# Tuning a minibinder against PemK

The target is the growth inhibitor PemK from Verrucomicrobiota, possibly a single domain of the full protein.

Target sequence: MRGFQRGEVWSVDFGLAAKVRPALILTGEPADNELDLVTVILHTTAVRGNSWELNVPKPFLKHGAFHLQQVQSVSAAKLERRLGSLTDAEMQHVLDRLAERLRFR

The site combines a long loop, a stretch of strand and the start of a helix. Facing it is a helical minibinder of 91 residues.

Starting binder: SSRLNEKALKINLEDFKEMVEELIEEVKNDPDKFEILEEMLDNLAEFMKYGLKDLKKKNPGLSEETLDAFFKDLGGIQQELIDFGDEVLAQ

This is the structural model for those sequences.
Amino acid sequence: MRGFQRGEVWSVDFGLAAKVRPALILTGEPADNELDLVTVILHTTAVRGNSWELNVPKPFLKHGAFHLQQVQSVSAAKLERRLGSLTDAEMQHVLDRLAERLRFR
Amino acid sequence: SSRLNEKALKINLEDFKEMVEELIEEVKNDPDKFEILEEMLDNLAEFMKYGLKDLKKKNPGLSEETLDAFFKDLGGIQQELIDFGDEVLAQ
Repeated sequence: MRGFQRGEVWSVDFGLAAKVRPALILTGEPADNELDLVTVILHTTAVRGNSWELNVPKPFLKHGAFHLQQVQSVSAAKLERRLGSLTDAEMQHVLDRLAERLRFR
Repeated sequence: SSRLNEKALKINLEDFKEMVEELIEEVKNDPDKFEILEEMLDNLAEFMKYGLKDLKKKNPGLSEETLDAFFKDLGGIQQELIDFGDEVLAQ
């Protein structure tokens, strides 16, 4: 469970009714004096075709998208296993689009 | 969209291979985790069907030869995972 890094994709258990879903890690491990939370972007197979759905083809992901409307803080304890990571180029694209959505640009 | 070069694609393949080997060891040590292996096989099978088209569209600079080599190597990893899964089910 420990050792997650920004840019990695982890499976996250969201409870009883929801399946375990892949999530892209945006933040690092929290410091000892911080809440034990990590900010992630969820991956979805229920795509609608809008521009906030970022398709990043990976052999460890079902066909779908990282959905920029689904940015969440989750308990770090809910990260179950590392599935893989994005390259620097892929991650930069995600971050550029997120910055656009958050109106930083 | 992101653009991969041949070096980045090889790094992706090596990272995936490492993850598959870790999964195999986890299932050896805890057979109750077999369903995680099944999910990985489902994801990989889907990627083998559709991933080439997606990669070509997103990465027009990658040669056909590079993509063919990538999917050949990925197919080898897929077969290794299938063979291991069959071994587990035979026990």

The target's loop runs from Asn55 to His63 and its strand from Arg81 to Ser85, while its Thr87 leads into the helix carrying Ala89, Glu90 and His93. Every structure and outcome here is computed, and none is measured.

Each design is made from the best one so far, called the template, and compared with it. Below, residues belong to the binder unless marked as the target's.

## The N-terminal loop and its neighbours

Problem: How does R3Y, in the binder's N-terminal loop, compare with the start?

Solution: It is predicted to strengthen binding greatly. Arg3 only grazes target Ala89, whereas Tyr3 lies against target Glu90 and His93, so a flat ring seems to suit this helix surface. Ile11 also gains contact with target Thr87, and Asn12 a hydrogen bond to target Glu90. R3Y is carried forward in the template.

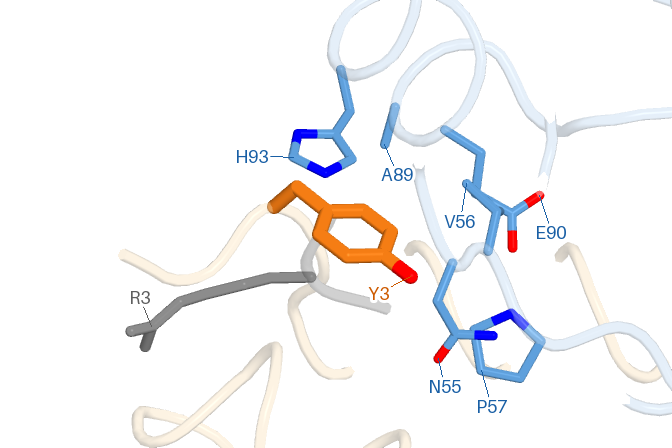
R3Y near target Glu90 and His93, with the old side chain gray, the new one orange and target residues blue. Each close-up shows one of several predicted models, with close polar atoms joined by dashes; the discussion ignores those that don't recur across predictions.

Problem: What follows from L4P+F16M+E46D, spread over the loop and helices 1 and 2?

Solution: The design is expected to be a much weaker binder. Pro4 gives up the contact of Leu4 with target Glu90, while Met16 still meets target Pro59. The shorter Asp46 keeps the hydrogen bond to the backbone of target His63 but stops packing against that residue. No single mutation can be blamed.

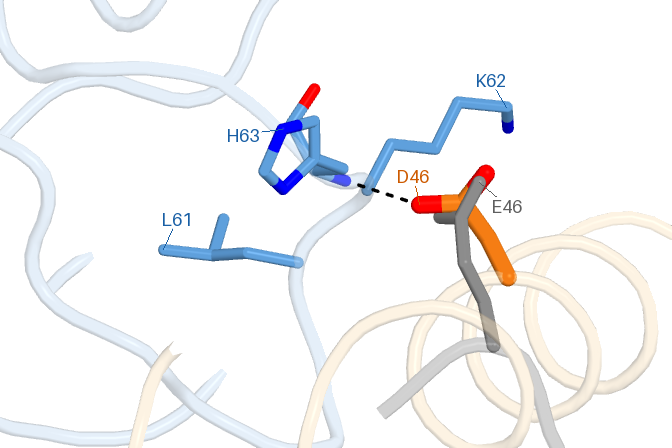
E46D beside target Leu61, Lys62 and His63.

Problem: What does L4Y do in the loop?

Solution: It is predicted to weaken binding. Tyr4 keeps leucine's contact with target Glu90 and also reaches target Pro57. The contacts do not explain the decline, a reminder that touching more of the target need not help.

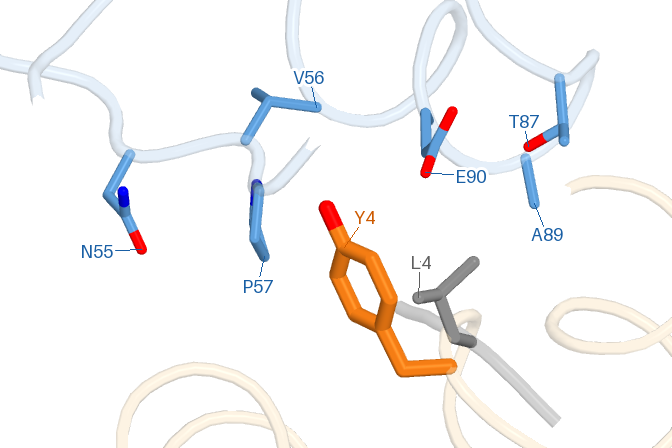
L4Y with target Pro57 and Glu90.

Problem: How does F16W, a larger ring on helix 1, fare?

Solution: It is far inferior by the score. Phe16 rests on target Pro59, and Trp16 adds target Phe60. However, Ile11 leaves target Thr87 and Asn12 loses its hydrogen bond to target Glu90, suggesting that the bulky indole shifts helix 1.

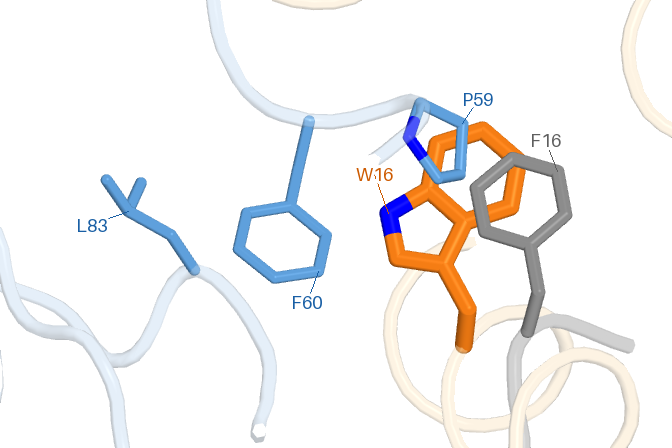
F16W near target Pro59, Phe60 and Leu83.

Problem: What happens when Y3F removes the hydroxyl from the loop's tyrosine?

Solution: The design is predicted to bind much more weakly. Phe3 sits against target Glu90 and His93 just as Tyr3 does, so the contacts offer no explanation. The hydroxyl appears to matter, perhaps because it suits these polar neighbours.

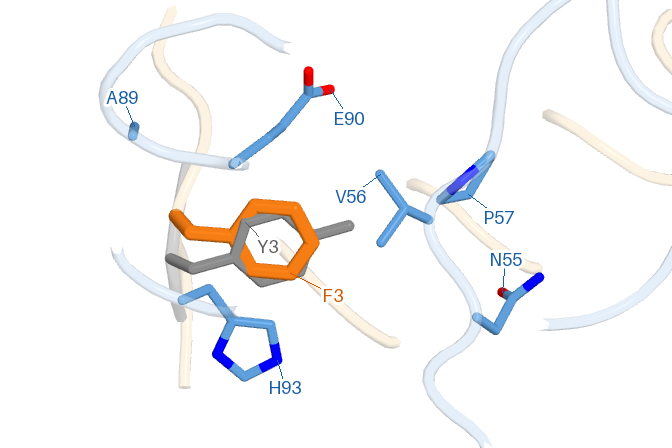
Y3F beside target Ala89, Glu90 and His93.

## The helices facing the target's long loop

Problem: Where does Y3F+N12F+F47Y, touching the loop and helices 1 and 2, rank?

Solution: By the score, it is far inferior to the template. Phe3 moves from target Glu90 and His93 to target Ala89. Phe12 packs against target Pro59 and Phe60 but cannot form the hydrogen bonds of Asn12 to target Lys58 and Glu90. Tyr47 keeps the partners of Phe47. Y3F is costly alone, and the share of the others is unknown.

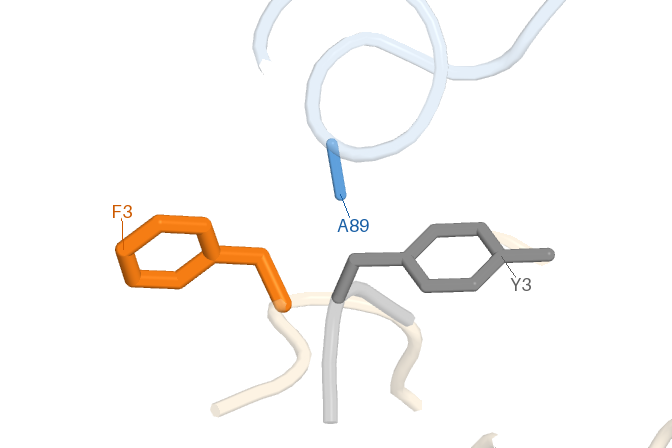
Y3F near target Ala89, with the old binder laid onto the new pose.

Problem: What is the effect of L4D+Y50M+D54F, in the loop and helix 2?

Solution: Together they are predicted to weaken binding sharply. Asp4 loses hold of target Glu90, possibly through charge repulsion, and Tyr3 loses its packing too. Met50 trades target His63 for target Pro57, while Phe54 stays on that proline but lacks aspartate's hydrogen bond to the histidine. Any of these losses could contribute.

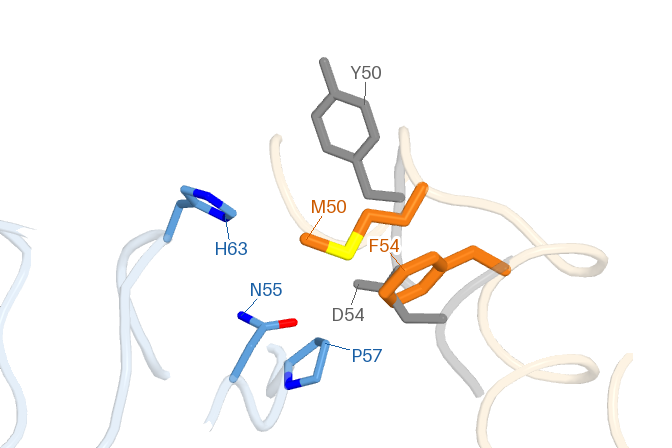
Y50M+D54F near target Pro57 and His63, with the old binder laid onto the new pose.

Problem: How does N12Y on helix 1 perform?

Solution: A much weaker binder is expected. Tyr12 leans on target Lys58 and Pro59, replacing hydrogen bonds to target Lys58 and Glu90. A compact amide that both donates and accepts hydrogen bonds probably bridges these opposite charges better than a ring can.

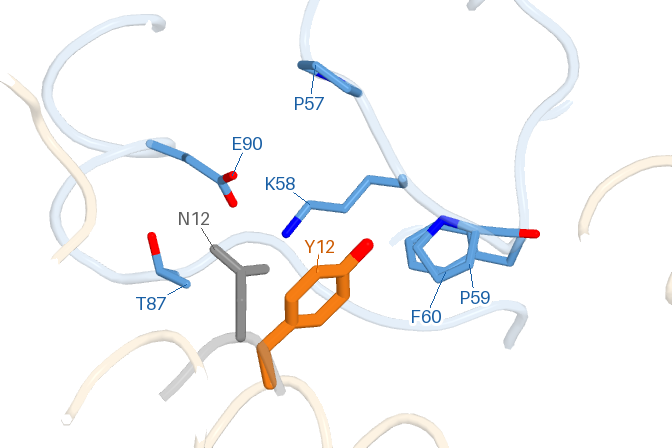
N12Y among target Lys58, Pro59 and Glu90.

Problem: What comes of F16W+E26G+L55E, on helices 1 and 2?

Solution: The design is far inferior by the score. It cannot be placed reliably on the target, so its contacts are unknown. In the template, Glu26 forms a salt bridge with target Arg81 and Leu55 covers target Pro57. Removing that charge pair and charging a nonpolar contact may compound the cost of F16W.

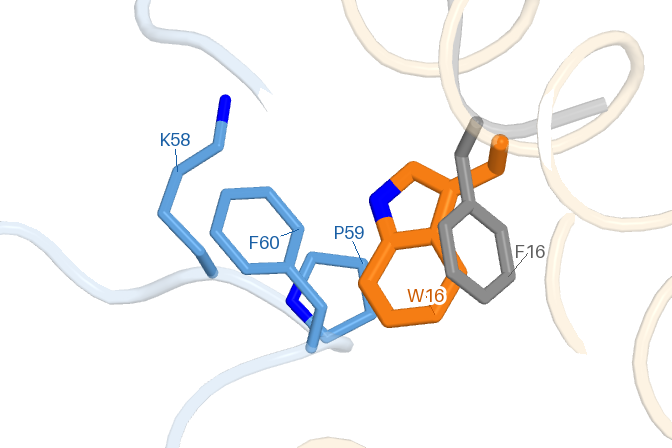
F16W near target Pro59 and Phe60, with the variant laid onto the earlier design's pose.

Problem: How does M19F+N43Q+E46S, on the same helices, compare?

Solution: It is predicted to bind far more weakly. Residue 19 shifts from target Phe60 and Gly84 to target Arg82 and Leu83. The longer Gln43 retains its packing but loses the hydrogen bond to the backbone of target Phe60, and Ser46 no longer packs against target His63. The lost bond is a plausible cause, though it is not isolated.

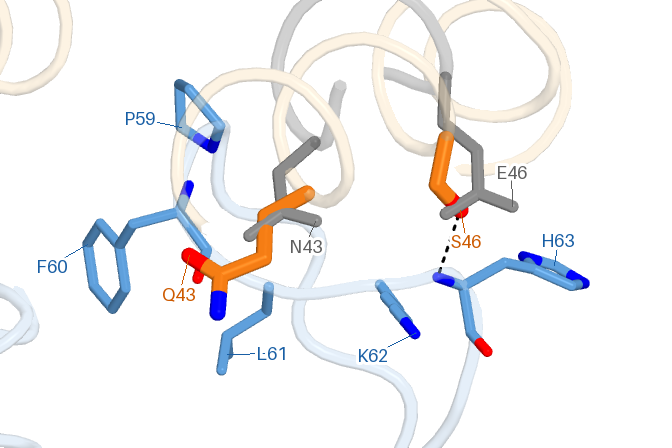
N43Q+E46S along target Pro59 to His63.

Problem: Does L44M on helix 2 change anything?

Solution: Predicted binding is about the same, and the template stays. Leu44 and Met44 both form a backbone-to-backbone hydrogen bond with target Pro59. That bond uses no side-chain atoms, which may explain the tolerance.

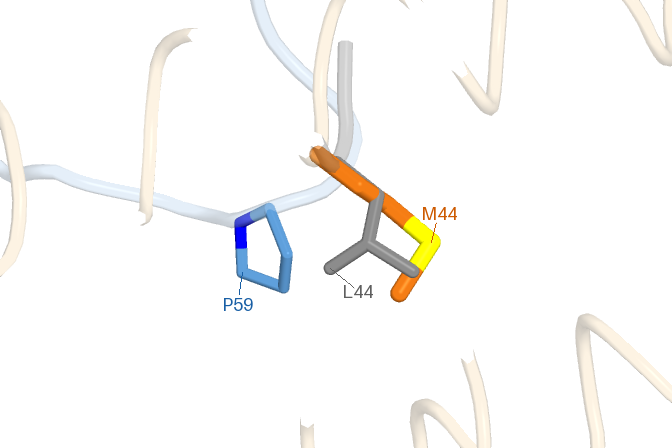
L44M beside target Pro59.

Problem: What about E46Y, further along helix 2?

Solution: This mutation is predicted to weaken binding greatly. Glu46 lies against target Lys62 and His63 and hydrogen bonds to the latter's backbone, whereas the Tyr46 design yields no trustworthy arrangement. The ring may be too bulky here, but there are no contacts to confirm it.

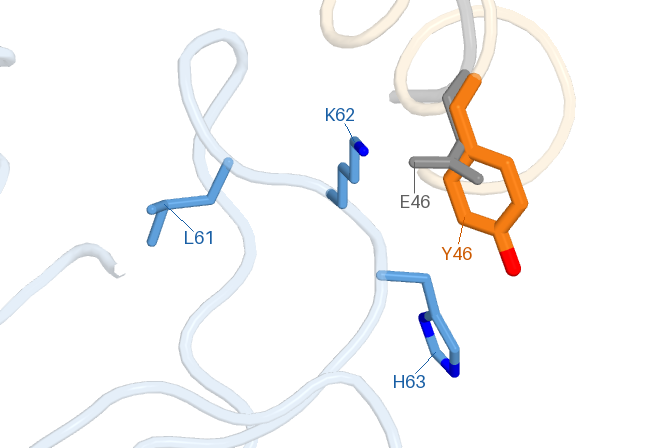
E46Y with target Leu61, Lys62 and His63.

## Around the target's helix and strand

Problem: How does the conservative loop mutation L4M fare?

Solution: It is inferior by the score. Met4 meets target Glu90 as Leu4 does, so the contacts leave the result unexplained. Since tyrosine also falls short, leucine's compact, branched shape may be the better fit.

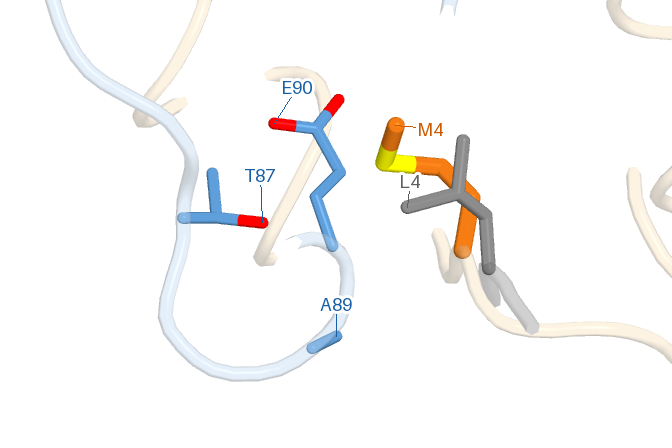
L4M near target Thr87, Ala89 and Glu90.

Problem: What does A8Y do early in helix 1?

Solution: The design is expected to be a far weaker binder. Ala8 hardly reaches target Thr87 and Ala89, while Tyr8 presses against both. Asn12 loses its hydrogen bond to target Glu90, so the added bulk may come at a neighbour's expense.

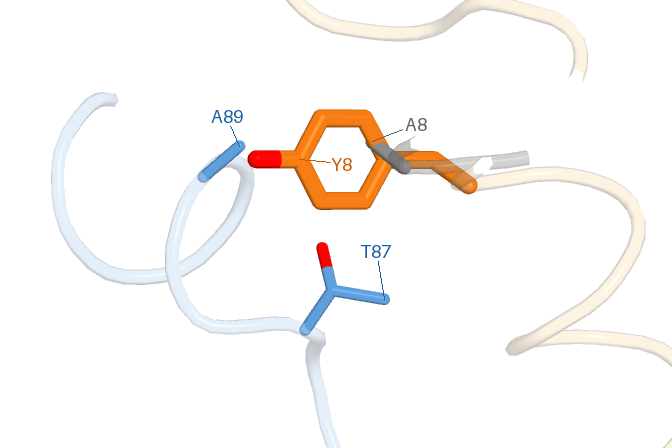
A8Y beside target Thr87 and Ala89.

Problem: Where does N12D+M19Y+N43K, on helices 1 and 2, stand?

Solution: It is predicted to bind much more weakly. Asp12 forms a salt bridge with target Lys58 but drops the bond to target Glu90, now a like charge. Tyr19 moves to target Arg82 and Leu83. Lys43 adds packing against target Lys62 but loses the bond to the backbone of target Phe60. The individual effects cannot be separated.

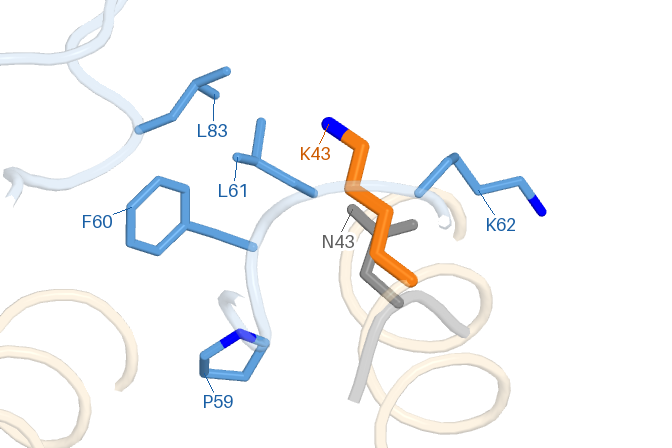
N43K near target Phe60, Leu61 and Lys62.

## The rim of the interface

Problem: What results from K58Q on the binder's helix 2?

Solution: The design is predicted to bind more tightly. The binder's Lys58 only brushes target Asn55, whereas Gln58 hydrogen bonds to both its side chain and its backbone and rests on target Pro57. A neutral amide seems well matched to these polar groups. The template now carries R3Y+K58Q.

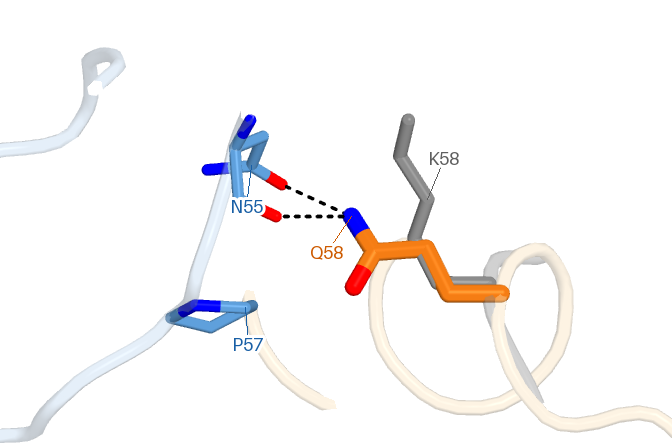
K58Q with target Asn55 and Pro57.

Problem: How does A8D+L23V+E46S, on helices 1 and 2, compare with this template?

Solution: It is superior by the score, and all three mutations are carried forward. Like the residues they replace, Asp8 only skims target Thr87 and Ala89, and Val23 target Arg81. Ser46 keeps contact with target Lys62 and the backbone bond to target His63, but not the packing on that histidine. Elsewhere, Phe16 gains packing against target Phe60, and Leu44 against target Pro59. The helices may settle better, but no mutation can be credited alone.

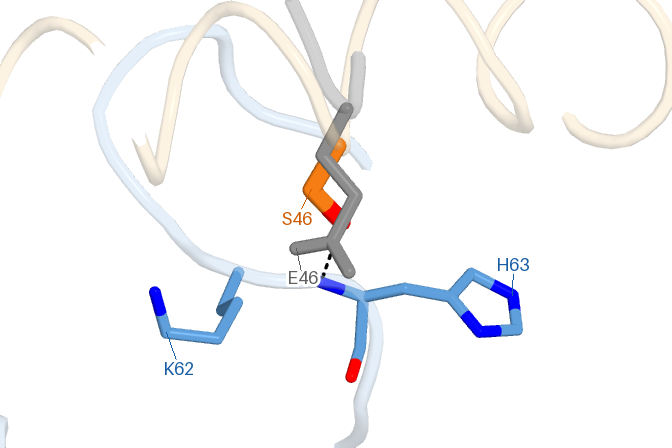
E46S beside target Lys62 and His63.

Problem: What is the effect of D42T on helix 2?

Solution: Binding is predicted to be essentially unchanged, so the template stays. Asp42 and Thr42 both make only glancing contact with target Lys62, suggesting that the negative charge contributes little here.

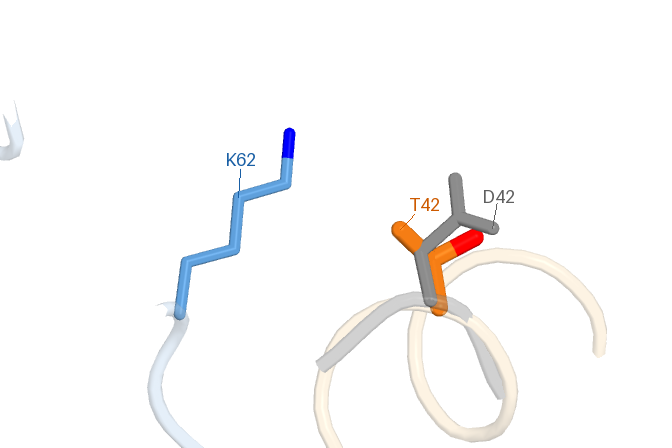
D42T near target Lys62.

## The interface as a whole

The best design overall is R3Y+A8D+L23V+E46S+K58Q. It is expected to be a far stronger binder than the start, and its interface is predicted with confidence.

Its sequence: SSYLNEKDLKINLEDFKEMVEEVIEEVKNDPDKFEILEEMLDNLASFMKYGLKDLKKQNPGLSEETLDAFFKDLGGIQQELIDFGDEVLAQ

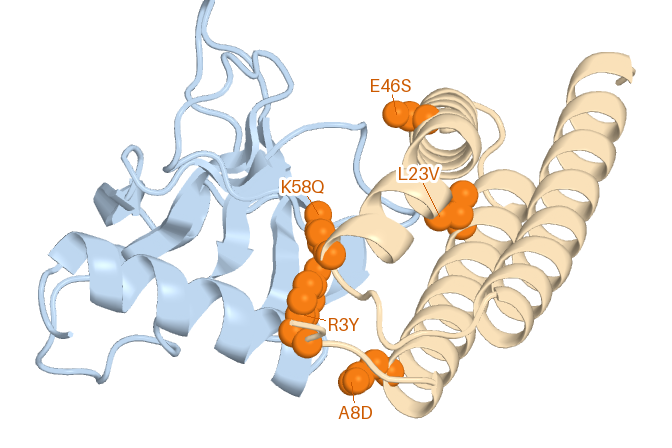
The whole final complex, with the target pale blue, the binder pale orange and the side chains that differ from the start as orange spheres.

At the target's helix, the predictions favor tyrosine at binder position 3, hydroxyl included, and leucine at 4. At 12 they favor asparagine, which links target Lys58 and Glu90.

Along the long loop, they favor nonpolar cover for target Pro57, Pro59 and Phe60, supplied by Phe16, Leu44, Phe47, Leu55 and Leu74. Polar side chains surround this patch: Asn43, Ser46 and Gln58 bond to the loop's backbone, and Asp54 to target His63. On the strand, Met19 provides packing and Glu26 pairs with target Arg81. Several of these positions are never varied alone, so their preferences are less certain.

The predictions disfavor tyrosine at 4, 8, 12 or 46, tryptophan at 16, phenylalanine at 3 and methionine at 4. More broadly, they favor keeping the hydrogen bonds around the nonpolar patch and avoiding extra bulk that displaces them.